Interviewer: The target is a HEPN domain-containing protein from the Patescibacteria group: MKDIIKRWIEFAGADFDVARRLFNSPRPNSWTYALIIWHCHQTVEKMLKMVALKNGKELLKIHDLLHLAKQAEVNNFPEEHGDFLYDLNKYYFSPHYPDINYSKPYPKSDRTIAVKYLNKTEKIFKWLKAYNSPKK

The starting minibinder is: MKISKEEFEKLMEKEKEFIEKMLEAADNEEFKENFKDYLKIFMEIYKERIKKGNTEEVLEEYQDFKGMLIMLIEMAKEN

The two are predicted to dock like this:
């Protein structure tokens, strides 16, 4: 159990590292910013799955961050992080799960959005990394 | 699903070649400018994940990644 928890945290951290490295690329453009935010989504997804494992819950093979947070039963989850999950959900896109994007096939992005989402992802990543299971 | 580390690395090199050909067909210089660095970073991460012996999970993540890249490349053709 501890080794699998560590692995999920490492994989999530790697996705966040991709997002940061892309942000620092020589000439980022709208495509670069979309990729940054997609990796922010993957960072949070993996950390929510890590919390599910810590709380003894089943790992669901889904990408919906709100559903993952509810299924993981994240205790004392700050409202600001929950609000961010709703926003971040919009930026996951895949041919295999088109319904997660509702009527929008792909939301465009820019530097302002990417900076905001990188900062919020870092905060929620650190919060989830420090998460302790309840009464344990 | 039952894929060795060597087989996965060979697959990733073949998939890299496929994606690079799609990028050339898209003929979008702005998209290409940063994409080669991204692909390099991504490949490094996936090679590290495979070294940790979780091949099935990594292959599933790659399929999601490939779907995302194909969608982005198709959008780059339109712009």
């Amino acid at each position: 159990m501890k080794d699998i928890i560590k692995r999920w945290i490492e994989f999530a951290g790697a996705d966040f590292d991709v997002a940061r490295r892309l942000f620092n690329s020589p000439r980022p453009n709208s495509w670069t910013y979309a990729l940054i935010i997609w990796h922010c989504h993957q960072t949070v997804e993996k950390m929510l799955k890590m919390v599910a494992l810590k709380n003894g819950k089943e790992l669901l093979k889904i990408h919906d961050l709100l559903h993952l947070a509810k299924q993981a039963e994240v205790n004392n989850f700050p409202e600001e992080h929950g609000d961010f999950l709703y926003d971040l959900n919009k930026y996951y896109f895949s041919p295999h799960y088109p319904d997660i994007n509702y009527s929008k096939p792909y939301p465009k992005s820019d530097r302002t959005i990417a900076v905001k989402y990188l900062n919020k992802t870092e905060k929620i990543f650190k919060w989830l990394k420090a998460y302790n299971s309840p009464k344990k | 699903m039952k894929i060795s580390k060597e087989e996965f690395e060979k697959l990733m090199e073949k998939e890299k070649e496929f994606i690079e050909k799609m990028l050339e067909a898209a003929d979008n210089e702005e998209f290409k400018e940063n994409f080669k660095d991204y692909l390099k970073i991504f490949m490094e991460i996936y090679k590290e994940r495979i070294k940790k012996g979780n091949t099935e999970e990594v292959l599933e993540e790659y399929q999601d990644f490939k779907g995302m890249l194909i969608m982005l490349i198709e959008m780059a053709k339109e712009n």

Designer: All structures, and every verdict that binding strengthens, weakens or holds, are computed rather than measured.

Interviewer: The first binder variant is I45V/N54Y. I45 rests on target A14 and V18, while N54, in a loop, grazes target R7 and F11. What happens?

Designer: Predicted affinity rises, making this the incumbent. V45 keeps both contacts, and Y54 settles against R7 and F11. The added aromatic surface may be responsible, but the mutations are not tested separately.

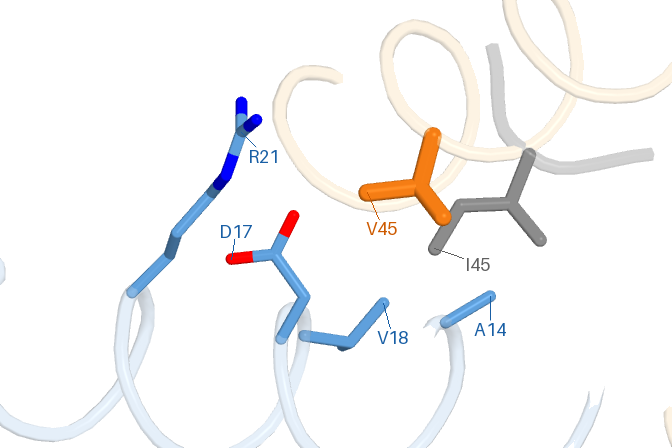
I45V beside target A14, D17, V18 and R21, with the old side chain gray, the new one orange and target residues blue. Here and below, any dashes link polar atoms that lie close in one sampled model; the text goes by what most predictions agree on, which may be fewer bonds.

Interviewer: And M68L? This methionine in binder helix 3 lies against target L35, W38 and F93.

Designer: A predicted gain, and it carries forward. L68 retains those partners and adds target P95. Leucine is less flexible than methionine and probably fits this hydrophobic patch more neatly.

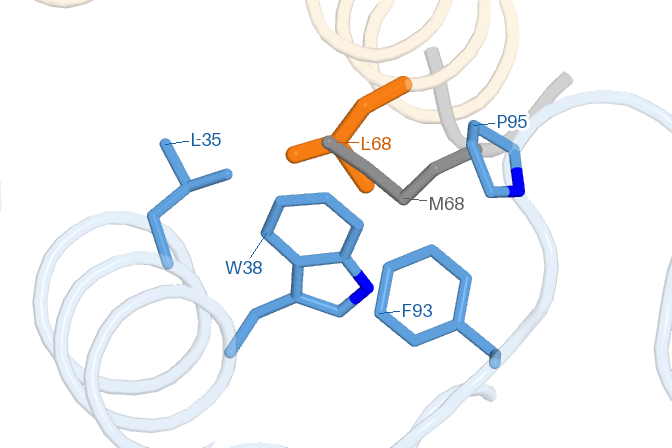
M68L among target L35, W38, F93 and P95.

Interviewer: Further along that helix, M75 touches target W31 and Y106. What does M75W do?

Designer: Predicted affinity falls sharply, so methionine stays. W75 keeps both contacts and reaches target P105, while binder M71 loses target P95. The rigid ring may disturb neighboring packing.

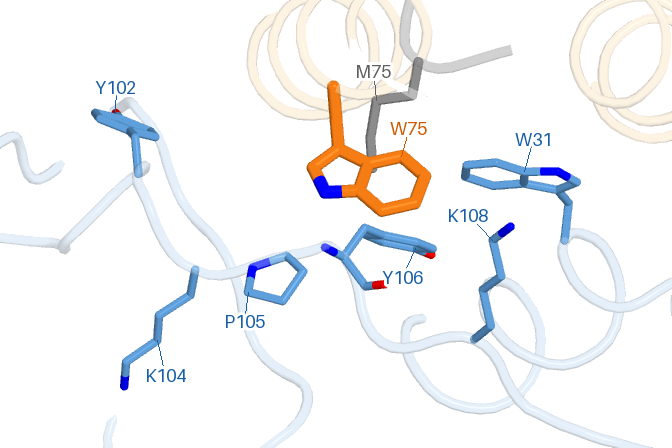
M75W with target W31, P105 and Y106 among its neighbors.

Interviewer: What about F42E/V58I? F42, in helix 2, has no consistent target partner, and V58, in helix 3, touches target F11.

Designer: Predicted affinity is essentially unchanged, and neither is kept. E42 meets target V18 and hydrogen-bonds to target H39, while I58 still touches F11. Losses elsewhere, including binder V45 leaving target A14 and D17, may offset the additions.

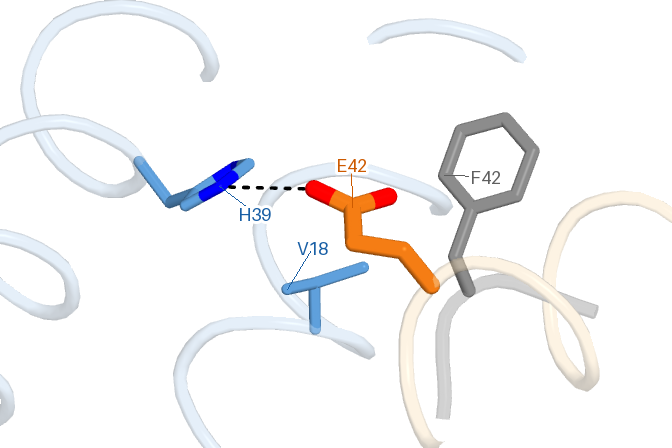
F42E near target V18 and H39.

Interviewer: A76, late in helix 3, makes no lasting target contact in the incumbent. How does A76V fare?

Designer: It is predicted to improve binding and joins the incumbent. V76 has no lasting contact here either, so the contacts leave this gain unexplained.

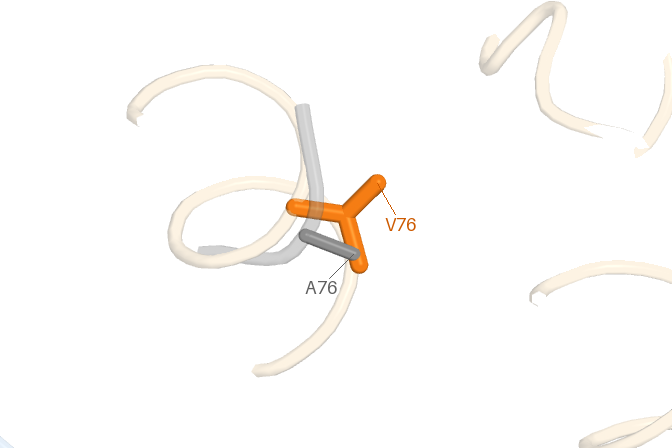
A76V, with no target residue near enough to draw.

Interviewer: Now E61M. E61 touches target F11 and forms a salt bridge with target K46, but sits near the like charge of target D15.

Designer: That brings a large predicted loss, and glutamate remains. M61 touches F11 and K46 without pairing charges, and binder D64 loses target P95 and H96. The salt bridge seems to outweigh any repulsion from D15.

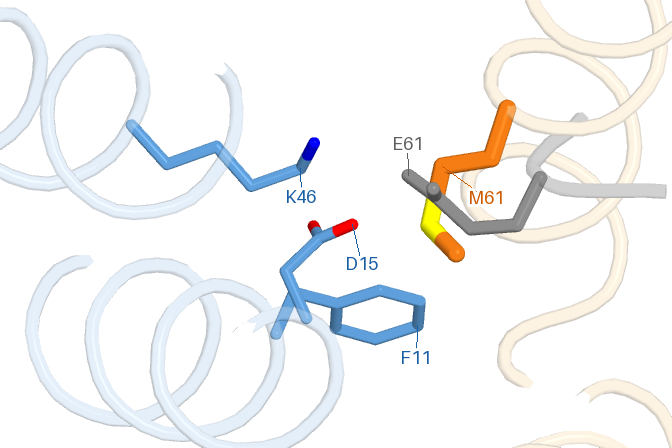
E61M beside target F11, D15 and K46.

Interviewer: What of D37N/I41W/E44N, in helix 2? D37 touches target P26 and pairs with R27, I41 lies on target V18, R21 and L22, and E44 forms a salt bridge with R21.

Designer: Predicted affinity falls steeply, so the incumbent stands. Neither asparagine holds a contact, W41 loses L22, and the binder shifts. Lost salt bridges, added bulk or both could be responsible.

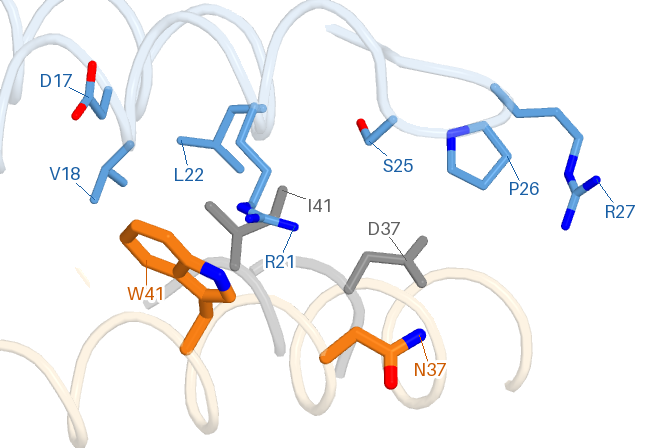
I41W and D37N near target V18, R21, L22, P26 and R27.

Interviewer: And Y54Q/E57V? Both existing residues lie against target R7 and F11, and E57 also forms a salt bridge with R7.

Designer: The pair is predicted to impair binding severely and is dropped. Q54 hydrogen-bonds to target E10, but neither position retains its earlier partners. One hydrogen bond apparently cannot replace that packing and charge pairing.

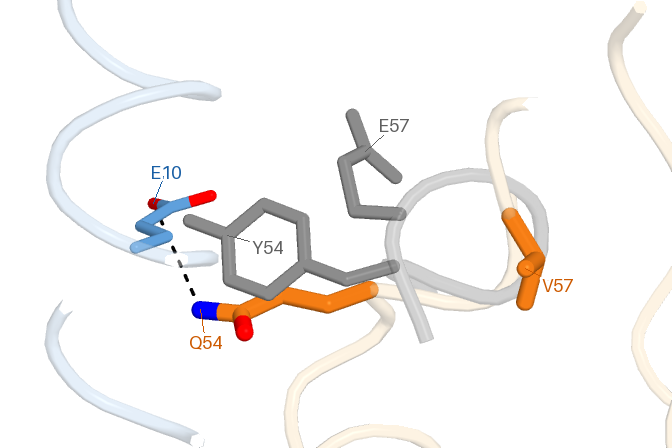
Y54Q/E57V near target E10, with the old binder overlaid on the new pose.

Interviewer: Consider D37A/V58I, which alters the residues touching target P26 and R27, and target F11, respectively.

Designer: The predicted loss is large, and neither is adopted. Both new side chains lack stable contacts, and binder M75 leaves target W31. V58I appeared in a neutral variant earlier, which casts suspicion on D37A without isolating it.

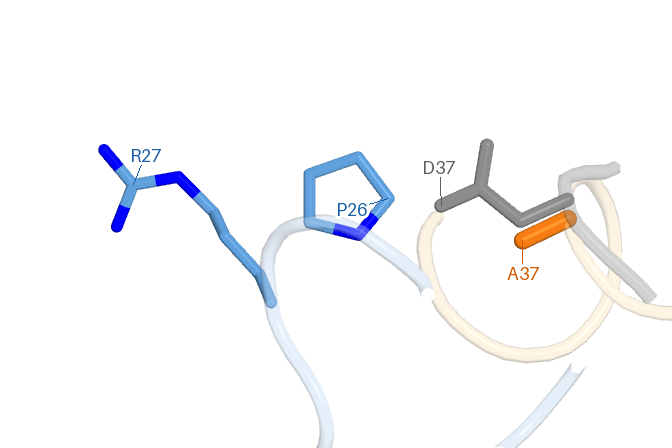
D37A beside target P26 and R27.

Interviewer: What about D37E alone, lengthening the acid that meets target P26 and R27?

Designer: Predicted affinity holds about level, and the incumbent keeps aspartate. E37 touches P26 but lacks the salt bridge, suggesting that this particular bridge is dispensable.

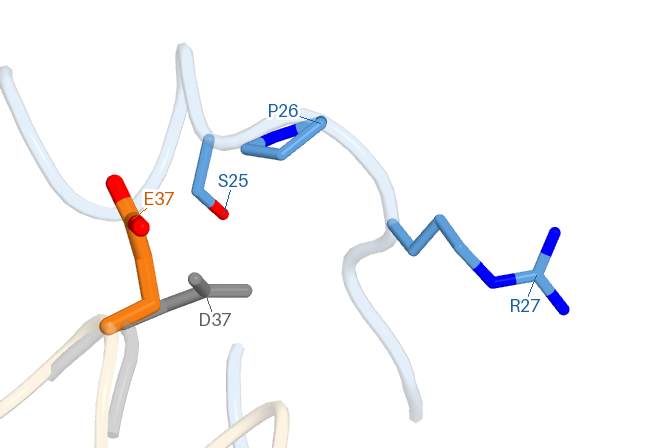
D37E beside target S25, P26 and R27.

Interviewer: V58F puts a ring where valine meets target F11. How does that go?

Designer: Predicted affinity falls a long way, so valine stays. F58 fails to settle on F11, and binder Y46 loses F11 too. There is probably little room for a larger residue, which would also fit isoleucine's inconsistent contact.

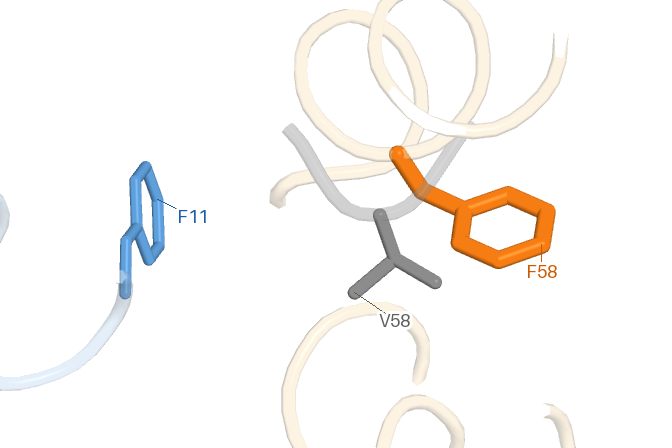
V58F near target F11.

Interviewer: In helix 2, R49 lies across target F11 and A14 and hydrogen-bonds to the backbone of target E10. What does R49A give?

Designer: A heavy predicted loss, leaving the incumbent in place. A49 retains only F11, and binder E57 and D64 also lose contacts. Alanine is probably too short to cover this surface.

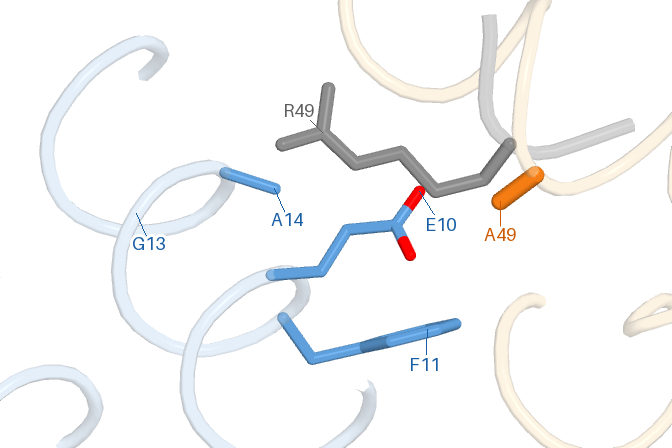
R49A with target E10, F11, G13 and A14.

Interviewer: And Y38R? The tyrosine nestles against target L22, L35 and H39, hydrogen-bonding to that histidine.

Designer: It is predicted to impair binding greatly and is rejected. R38 preserves those contacts, yet binder E33 loses its salt bridge with target R27. A positive charge probably suits this largely hydrophobic site less well than an aromatic ring.

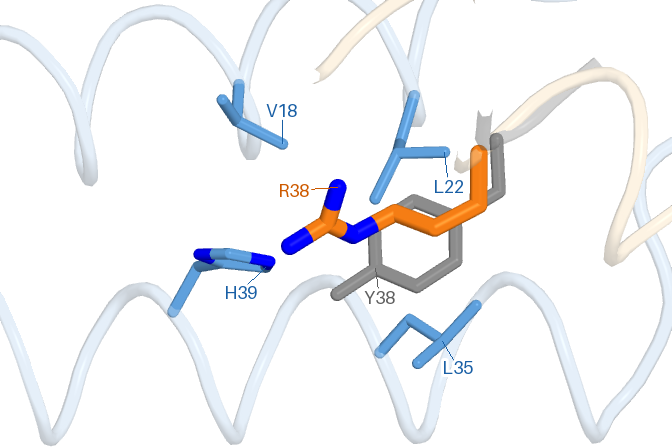
Y38R among target V18, L22, L35 and H39.

Interviewer: Q63, in helix 3, only brushes target H96. What happens with Q63A?

Designer: Predicted affinity falls markedly, so glutamine is retained. A63 has no regular partner, and binder D37, Y46 and R49 lose contacts over in helix 2. The glutamine's faint contact does not explain so large an effect.

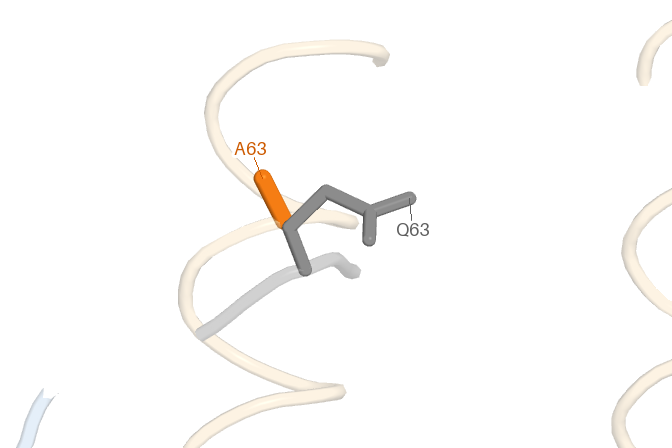
Q63A, with the old binder overlaid on the new pose and no target residue within drawing range.

Interviewer: How about N34K/V45G/Y54E? N34 skims target R27, N29 and T32, V45 rests on target A14, D17, V18 and R21, and Y54 lies on target R7 and F11.

Designer: A large predicted loss, and all three are discarded. The binder cannot be placed reliably, so no new contacts can be assigned. Glycine may weaken the helix and glutamate removes an aromatic surface, but the cause is uncertain.

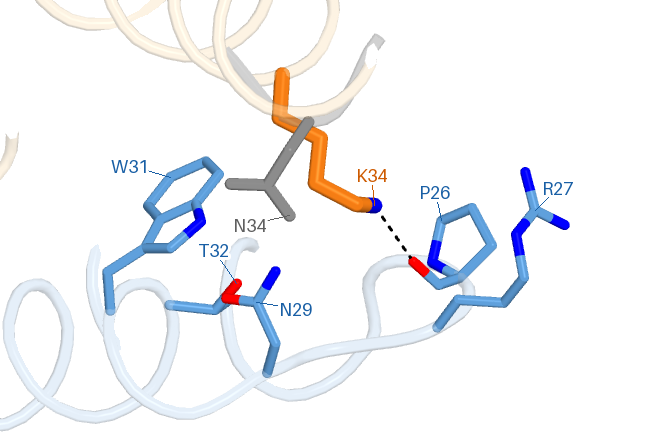
N34K with target P26, R27, N29, W31 and T32.

Interviewer: And N34A/I41V/R49M? N34 has those same glancing contacts, I41 sits on target V18, R21 and L22, and R49 meets target F11, A14 and the E10 backbone.

Designer: Predicted affinity rises, and this becomes the incumbent. A34 touches target W31, V41 keeps isoleucine's partners, and M49 lies along E10 and F11. The gain comes despite losing the backbone hydrogen bond and binder D37's salt bridge. No single mutation can be credited, though comparison with R49A suggests that length matters more than charge at 49.

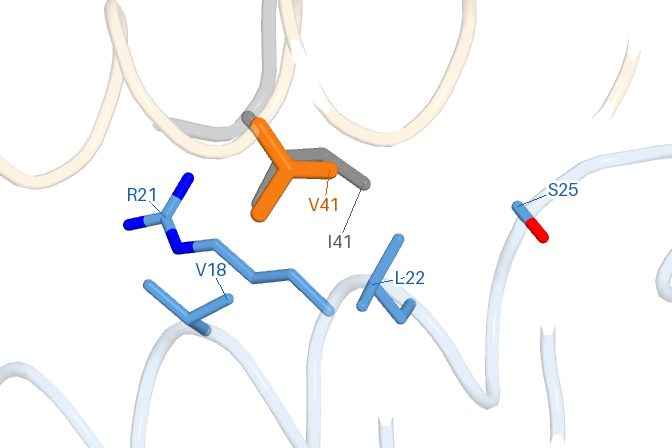
I41V beside target V18, R21, L22 and S25.

Interviewer: Which design is best overall?

Designer: That one, with a large predicted gain over the start and a confidently modelled interface. It carries N34A/I41V/V45 in helix 2 alongside R49M, with V45 coming from I45V, plus N54Y/M68L/A76V: MKISKEEFEKLMEKEKEFIEKMLEAADNEEFKEAFKDYLKVFMEVYKEMIKKGYTEEVLEEYQDFKGLLIMLIEMVKEN

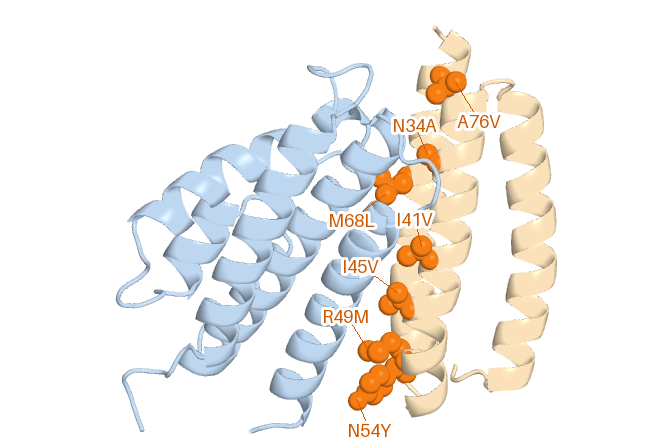
The whole final complex, with the target pale blue, the binder pale orange and side chains that differ from the start as orange spheres.

Interviewer: What does this target want from a binder?

Designer: The predictions favor closely fitted hydrophobic side chains along two helices. Target F11 is surrounded by binder Y46, a long residue at 49, an aromatic at 54 and a small valine at 58. Binder Y38, V41 and V45 cover the surface around target V18, with Y38 also hydrogen-bonding to target H39. Binder L68 meets target W38 and P95, while binder A34, L72, M75 and V76 help cover the region of target W31 and F93.

They also favor an acid at binder 61 facing target K46. Binder E33, E44 and E57 pair with target R27, R21 and R7, respectively, though none is tested alone. The predictions argue against bulky rings at binder 58 and 75, arginine at 38, and trimming 49 or 63 to alanine.